# Substitutions in an antibody Fv against acylphosphatase

The target is acylphosphatase from Rhizobiaceae: MTAKADQMTVGFTFSGRLEPQGFVAFAEHRAARLSLGLTIASCDRDRCRLTLSGPEALIDAFEMAVSLGPYDSIVLDVSRFQTDEDLPAKAAS

The starting Fv, numbered sequentially along each chain: VH: QITLKESGPTLVKPTQTLTLTCTVSGFSLTNRAVHWIRQPPGKALEWLGVIEVDDIKDYNAAFMSRLTITKDNSKNQVVLTMNNMDPVDTATYYCARNGFTIAGLDYWGQGTLVTVSS VL: DIQMTQSPSSLSASVGDRVTITCKASQDILKFVAWYQQKPGKAPKLLIYDASTRATGVPDRFSGSGYGTDFTFTISSLQPEDIATYFCQQYLSTEYTFGQGTKLEIK

Every structure and binding outcome here comes from prediction, not measurement.

## VH E52W

Q: Is binding to the target preserved in the VH E52W mutant?

A: Preserved and greatly improved, by prediction. VH Glu52, in CDR-H2, forms a salt bridge with target Arg49. Tryptophan still lies against Arg49 and also covers target strand residues Ala41 and Ser42. The broader packing apparently outweighs losing both that bridge and one between VH Asp58 and target Arg47. This mutant becomes the template, the design that receives further substitutions.

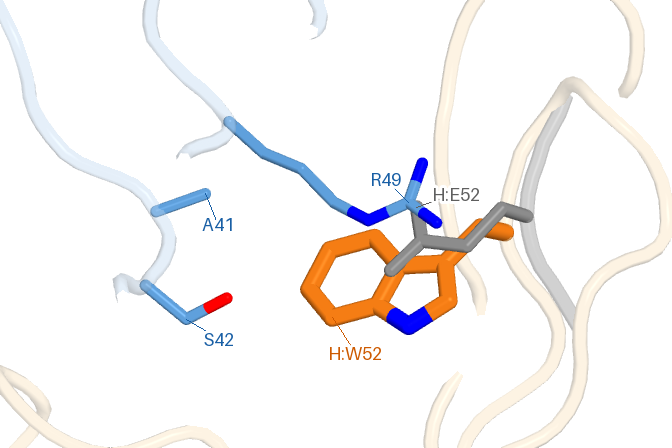
VH E52W, with the old side chain gray, the new one orange, and target Ala41, Ser42 and Arg49 blue. Dashes in these pictures mark polar contacts in a single prediction; the text goes by what most predictions agree on, which may be fewer bonds.

## VH W52Q and VH N98I

Q: Does VH W52Q with VH N98I enhance binding?

A: No, it reduces predicted binding. VH Gln52 reaches target Arg49 but not Ala41 or Ser42, while VH residue 98 only grazes Ala41 in either form. Losing the large ring is the likelier cause.

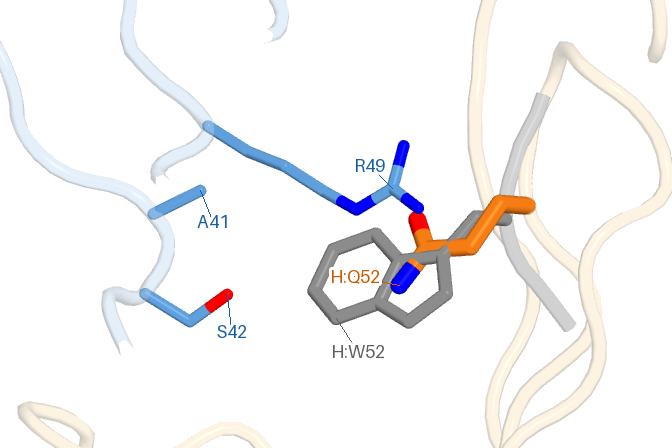
VH W52Q beside target Ala41, Ser42 and Arg49.

## VH R32N and VH F100A

Q: Could VH R32N with VH F100A boost affinity?

A: No, predicted binding stays about level. In CDR-H3, VH Phe100 rests on target Thr9, Val10, Gly11, Thr51 and Thr83. Alanine instead touches target Glu85 and bonds through its backbone to Thr39, while VH Asn32 hydrogen-bonds to Glu85. Gains and losses may cancel, and the template stays.

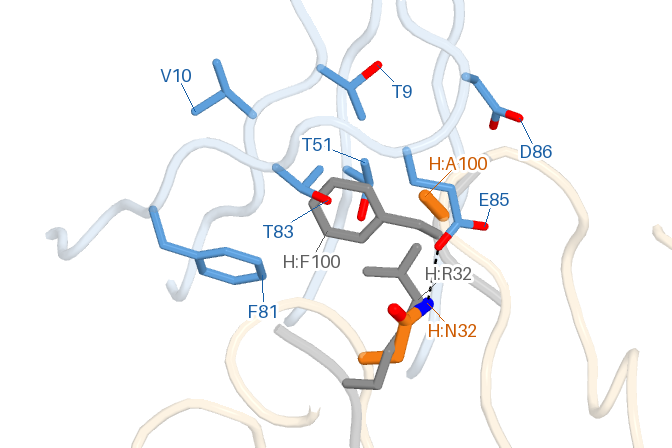
VH F100A and R32N near target Thr9, Thr51, Thr83 and Glu85.

## VH R32N and VH W52Y

Q: Is VH R32N with VH W52Y a favourable change?

A: No, it is predicted to be strongly unfavourable. VH Asn32 finds no steady partner here, and VH Tyr52 keeps target Arg49 but loses Ala41 and Ser42. The bridge from VH Asp58 to target Arg47 returns, apparently without compensating. Neither substitution can be blamed alone.

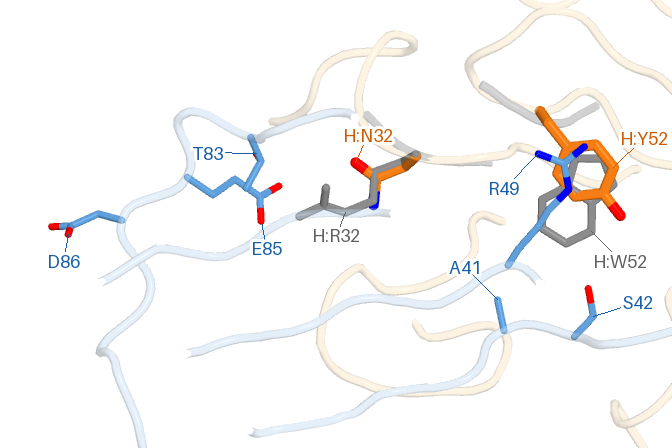
VH W52Y and R32N with target Ala41, Ser42, Arg49, Thr83 and Glu85.

## VH W52E and VL L30I

Q: Would I be glad or sorry to order VH W52E with VL L30I?

A: Probably sorry, as modelled binding gets worse. VL Ile30 adds target Gln21 to the existing Val24 contact, and the salt bridges to target Arg47 and Arg49 return. However, VH Glu52 leaves target Ala41 and Ser42 uncovered, again suggesting that packing is worth more here than charge pairing.

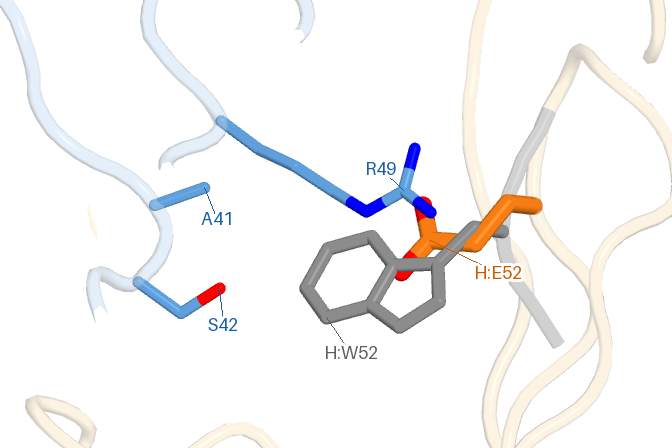
VH W52E beside target Ala41, Ser42 and Arg49.

## VH F100V and VL T94S

Q: What would you expect from VH F100V with VL T94S?

A: Expect stronger binding, probably. VH Val100 still touches target Thr51 and Thr83, and its backbone now bonds to Thr39 and Asp86. VH Thr101 and VH Arg32 also gain contacts along the target's Asp84 to Asp86 loop, so the smaller side chain may let that loop settle closer. VL Ser94 adds a backbone bond to target Asp44 and could share the credit. Both substitutions enter the template.

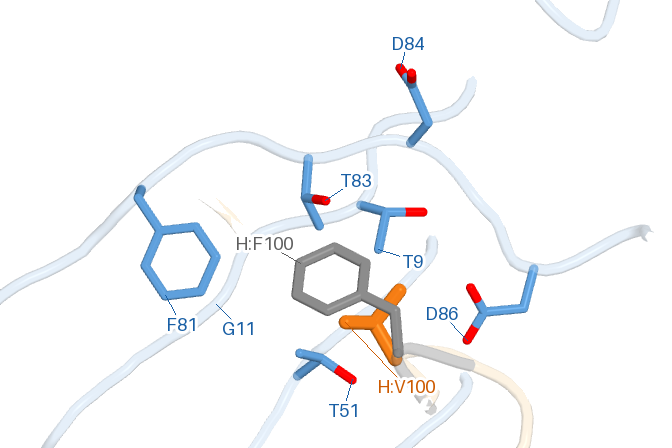
VH F100V among target Thr9, Thr51, Thr83 and Asp86.

## VH T101S and VL S94H

Q: Is binding preserved with VH T101S and VL S94H?

A: No, it is predicted to fall. VH Thr101 bonds to target Thr39 and Asp86 and leans on Glu85, whereas serine merely brushes Thr39. Threonine's branch may help shape CDR-H3. VL His94 gains bonds to target Ser42 and Arg49, but VH Trp52 loses Ser42, so either substitution could be responsible.

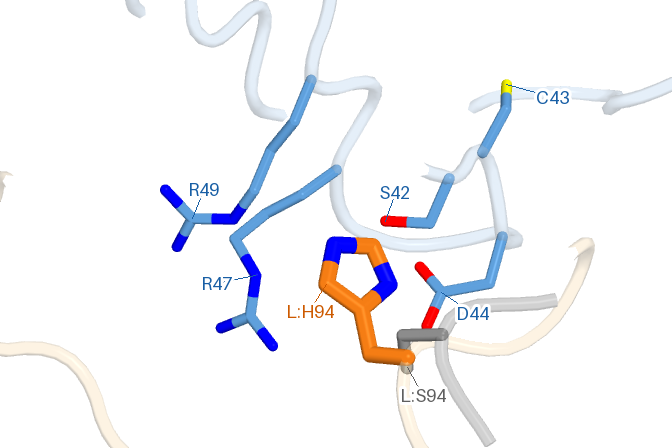
VL S94H with target Ser42, Asp44, Arg47 and Arg49.

## VH I102W and VH A103F

Q: Does VH I102W with VH A103F enhance binding?

A: No, it sharply reduces computed binding. VH Ile102 holds target Asp86 through packing and a backbone bond. Tryptophan moves to target Thr39, Ala41, Thr51 and Phe81, while VH Phe103 finds no lasting contact. The binder shifts on the target, suggesting that the template's arrangement cannot house both rings.

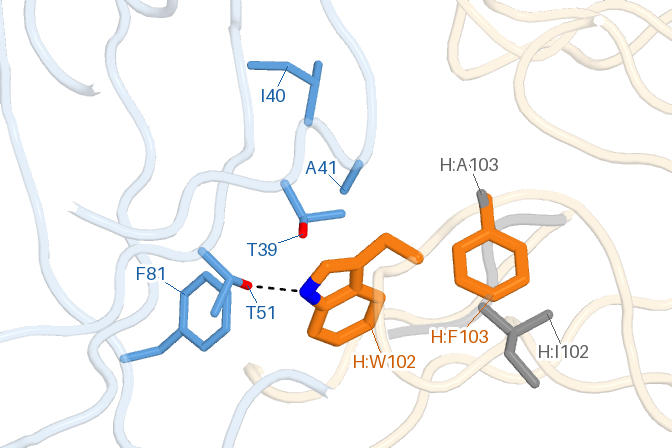
VH I102W and A103F near target Thr39, Ala41, Thr51 and Phe81, with the old binder laid onto the new pose.

## VH N31Q and VH R32D

Q: Could VH N31Q with VH R32D boost affinity?

A: No, it likely reduces binding, by prediction. In CDR-H1, VH Gln31 gains bonds to the target backbone at Gln82 and Asp84. But VH Asp32 loses arginine's bonds to target Thr83 and Asp84 and its salt bridge with Asp86, and CDR-H3 loses bonds to Asp86 too. A negative charge plausibly suits this acidic loop poorly.

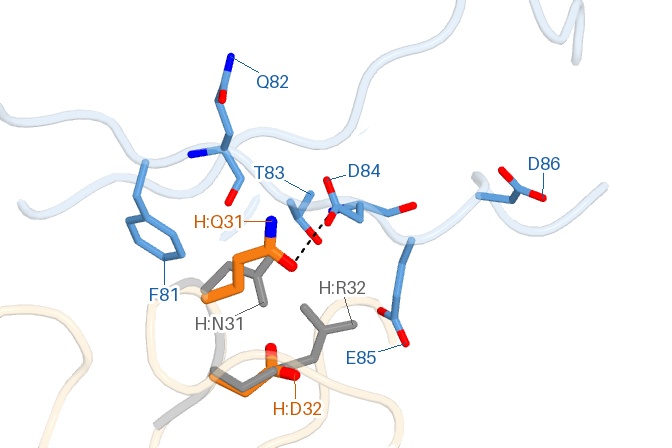
VH N31Q and R32D along target Phe81 to Asp86.

## VH W52Y and VL F32L

Q: Could you say whether VH W52Y with VL F32L is favourable?

A: It is predicted to be about neutral. VH Tyr52 again gives up target Ala41 and Ser42. VL Leu32 keeps phenylalanine's hydrophobic contacts with target Val24 and Ile40, and VL Leu92 picks up target Pro20. Tyrosine is tolerable in this combination, though the contacts do not clearly show why. The template stays.

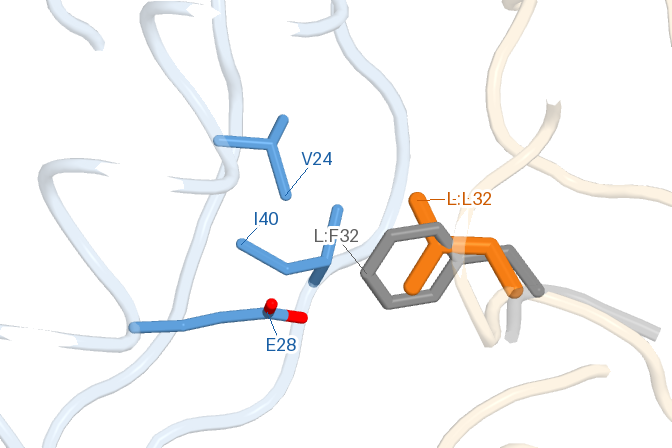
VL F32L beside target Val24, Glu28 and Ile40.

## VH G99S and VL L92Q

Q: Would I be pleased with an order of VH G99S with VL L92Q, or regret it?

A: You would probably regret it, as predicted binding worsens. VL Gln92 adds a bond to the backbone of target Cys43 but loses leucine's packing against Gln21. VH Ser99 skims target Thr39 where glycine skims Asp86, and VH Val100 leaves target Thr83. Lost packing or a disturbed CDR-H3 could explain the decline.

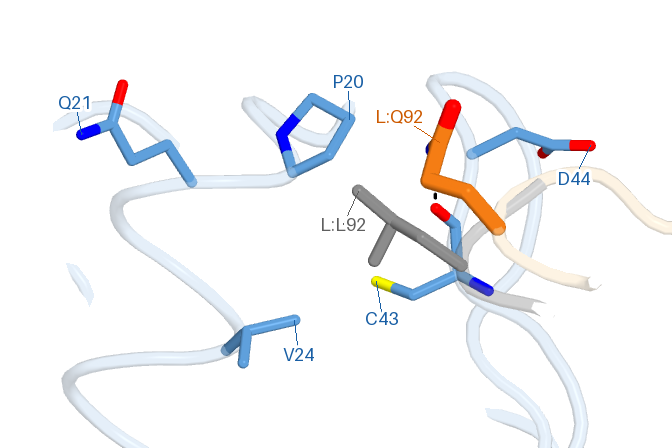
VL L92Q near target Pro20, Gln21 and Cys43.

## VH R32K and VL F32R

Q: What would you expect from VH R32K with VL F32R?

A: Expect roughly unchanged binding. VH Lys32 keeps the salt bridge with target Asp86, although hydrogen bonds to that loop disappear. VL Arg32 stays against target Ile40 and trades Val24 for a salt bridge with Glu28 on the helix, perhaps offsetting the loss. Neither substitution is kept.

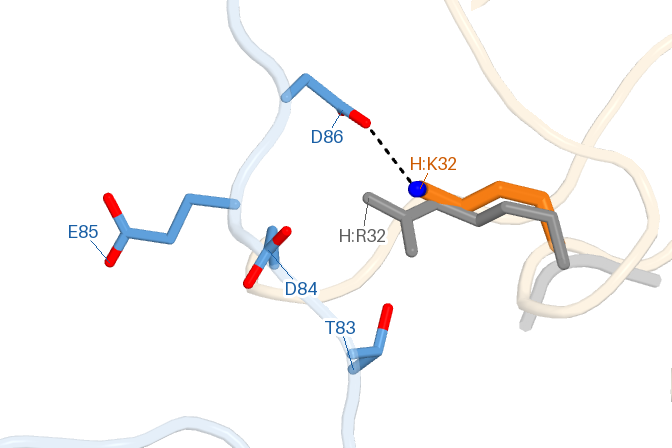
VH R32K along target Thr83 to Asp86.

## VL K31L and VL S94H

Q: Is binding preserved with VL K31L and VL S94H?

A: No, modelled binding is reduced. Uncharged VL Leu31 cannot keep lysine's salt bridge with target Glu28. VL His94 reaches beyond target Asp44 to Ser42, Arg47 and Arg49, while VH Trp52 loses target Ala41 and Ser42. Both histidine mutants disturb this tryptophan, suggesting competition for the same surface.

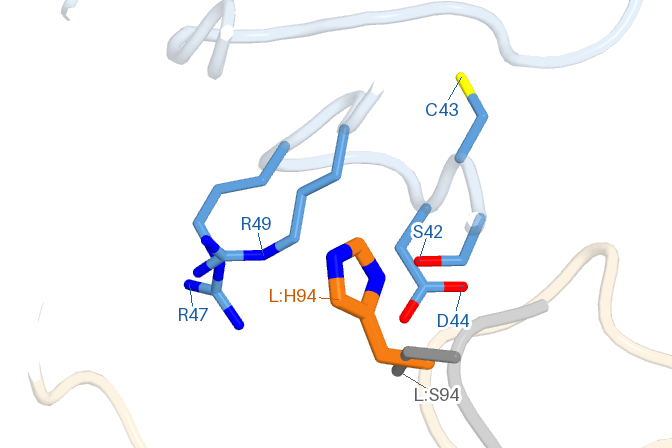
VL S94H with target Ser42, Asp44, Arg47 and Arg49.

## VH G99K

Q: Does the VH G99K mutant enhance binding?

A: No, it greatly reduces predicted binding. VH Gly99 hardly meets target Asp86, and lysine has no steady partner. Yet VH Val100, Thr101 and Ile102 all lose their backbone bonds to Asp86. Glycine probably provides the room or backbone shape that lets its neighbours grip this carboxylate.

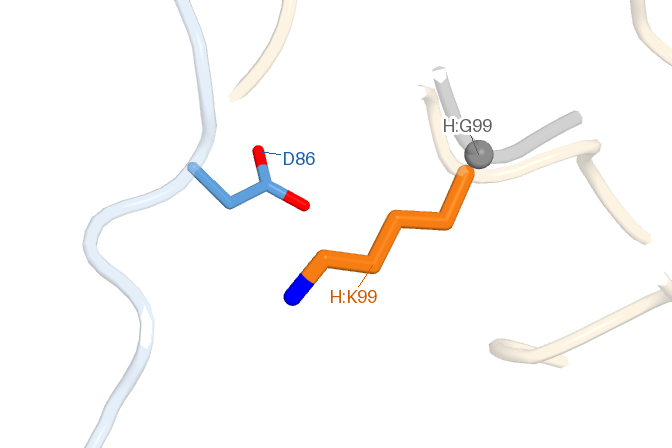
VH G99K near target Asp86.

## VH V100T and VL F32L

Q: Could VH V100T with VL F32L boost affinity?

A: Yes, it is predicted to boost binding. VH Thr100, similar in shape to valine, keeps the packing against target Thr51 and Thr83 and adds hydrogen bonds to Asp86 and the Asp84 backbone. VL Leu32 retains target Ile40 but not Val24, and VL Lys31 loses its bridge with target Glu28. The new hydroxyl is a plausible cause, though it is not tested alone. Both substitutions enter the template.

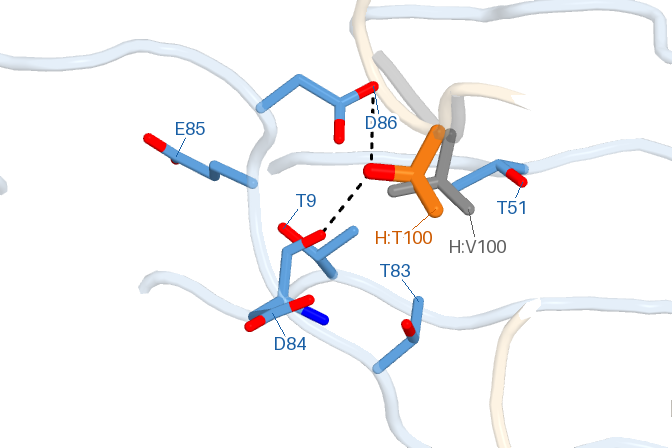
VH V100T among target Thr51, Thr83, Asp84 and Asp86.

## VH T100R and VH I102L

Q: Is VH T100R with VH I102L a favourable change?

A: No, it is computed to be very unfavourable. VH Arg100 gains a salt bridge with target Asp84 but loses threonine's bonds to Thr39 and Asp86. VH Leu102 also lets go of target Asp86. An opposite charge seems a poor replacement for closely fitted hydrogen bonds.

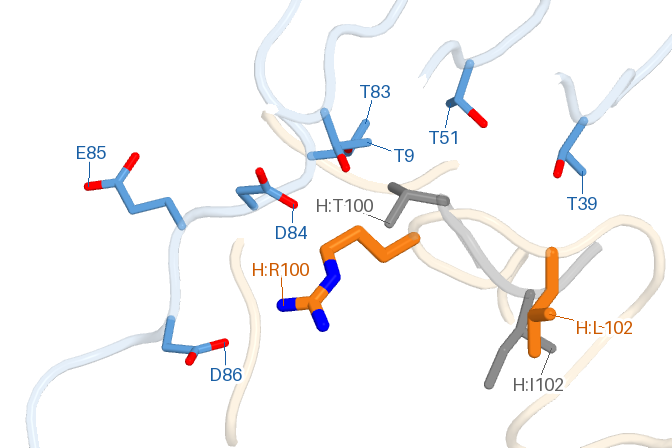
VH T100R and I102L with target Thr39, Thr83, Asp84 and Asp86.

## VH V53W and VL S94N

Q: Would I be glad or sorry to order VH V53W with VL S94N?

A: Probably sorry, since predicted binding weakens. VH Trp53 keeps valine's contact with target Phe81 and adds Thr13, Ala41 and Arg49. VL Asn94 still bonds to target Asp44, but no longer through its backbone, and VL Ser93 loses its own bond there. That loss may matter, or the added bulk may fit poorly.

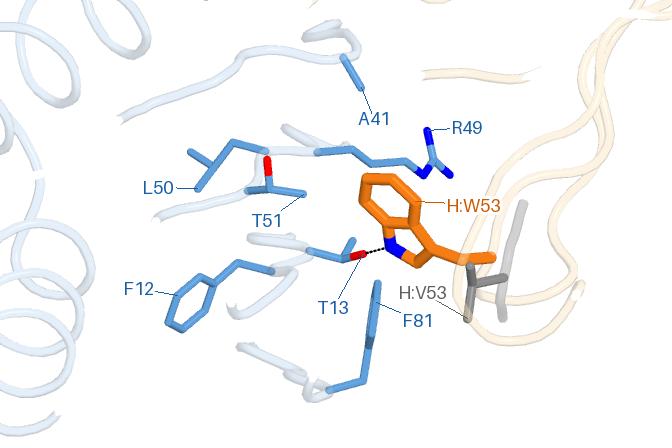
VH V53W among target Thr13, Ala41, Arg49 and Phe81.

## VH R97N and VL L92Y

Q: What would you expect from VH R97N with VL L92Y?

A: Expect much weaker binding. VH Arg97 forms a salt bridge with target Asp86, while the shorter, neutral asparagine makes no stable contact. VL Tyr92 keeps leucine's contacts, adding target Pro20 and a bond to the Gln21 backbone. The missing bridge is the likelier cause, though the two effects are not separated.

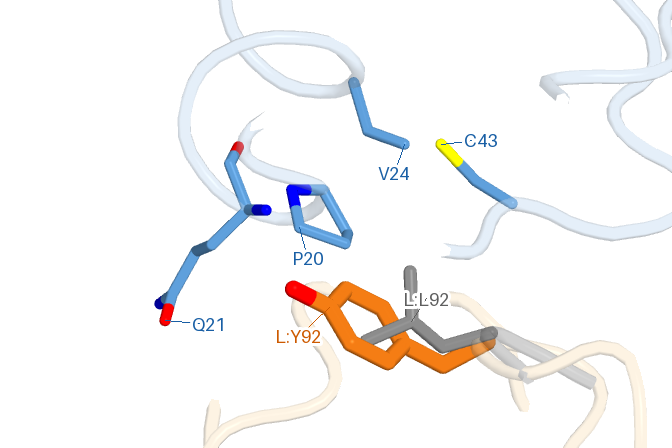
VL L92Y near target Pro20, Gln21, Val24 and Cys43.

## VH E52W and F100T with VL F32L and T94S

The best design carries these four substitutions and is predicted, with a confidently modelled interface, to bind far better than the start.

Its sequence: VH: QITLKESGPTLVKPTQTLTLTCTVSGFSLTNRAVHWIRQPPGKALEWLGVIWVDDIKDYNAAFMSRLTITKDNSKNQVVLTMNNMDPVDTATYYCARNGTTIAGLDYWGQGTLVTVSS VL: DIQMTQSPSSLSASVGDRVTITCKASQDILKLVAWYQQKPGKAPKLLIYDASTRATGVPDRFSGSGYGTDFTFTISSLQPEDIATYFCQQYLSSEYTFGQGTKLEIK

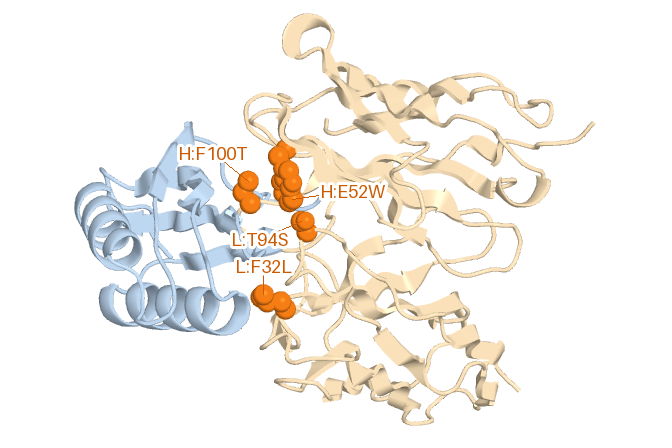
The whole final complex, with the target pale blue, the binder pale orange and side chains that differ from the start as orange spheres.

## What this target wants

At the target's acidic Asp84 to Asp86 loop, the predictions favor hydrogen-bond donors backed by positive charge. VH Thr100, Thr101 and Ile102 offer their backbones to target Asp86, and VH Arg32 and Arg97 form salt bridges with it. Glycine is preferred at VH 99, and a compact, branched side chain, best of all threonine, at VH 100.

On the target's strands, they favor a broad aromatic ring at VH 52, with tryptophan spanning target Ala41, Ser42 and Arg49. A small hydroxyl side chain at VL 94 suits target Asp44 nearby. Leucine suffices at VL 32 against target Ile40, and VL Leu92 meets target Gln21 while pairing backbones with Cys43.

The predictions disfavor lysine at VH 99 and mutants that add bulk at VH 102 and 103, put arginine at VH 100, an acid at VH 32 or histidine at VL 94, or remove the charge at VH 97. Most of these warnings come from paired substitutions, so individual blame remains uncertain. Overall, they favor keeping the hold on target Asp86 over adding contacts at its expense.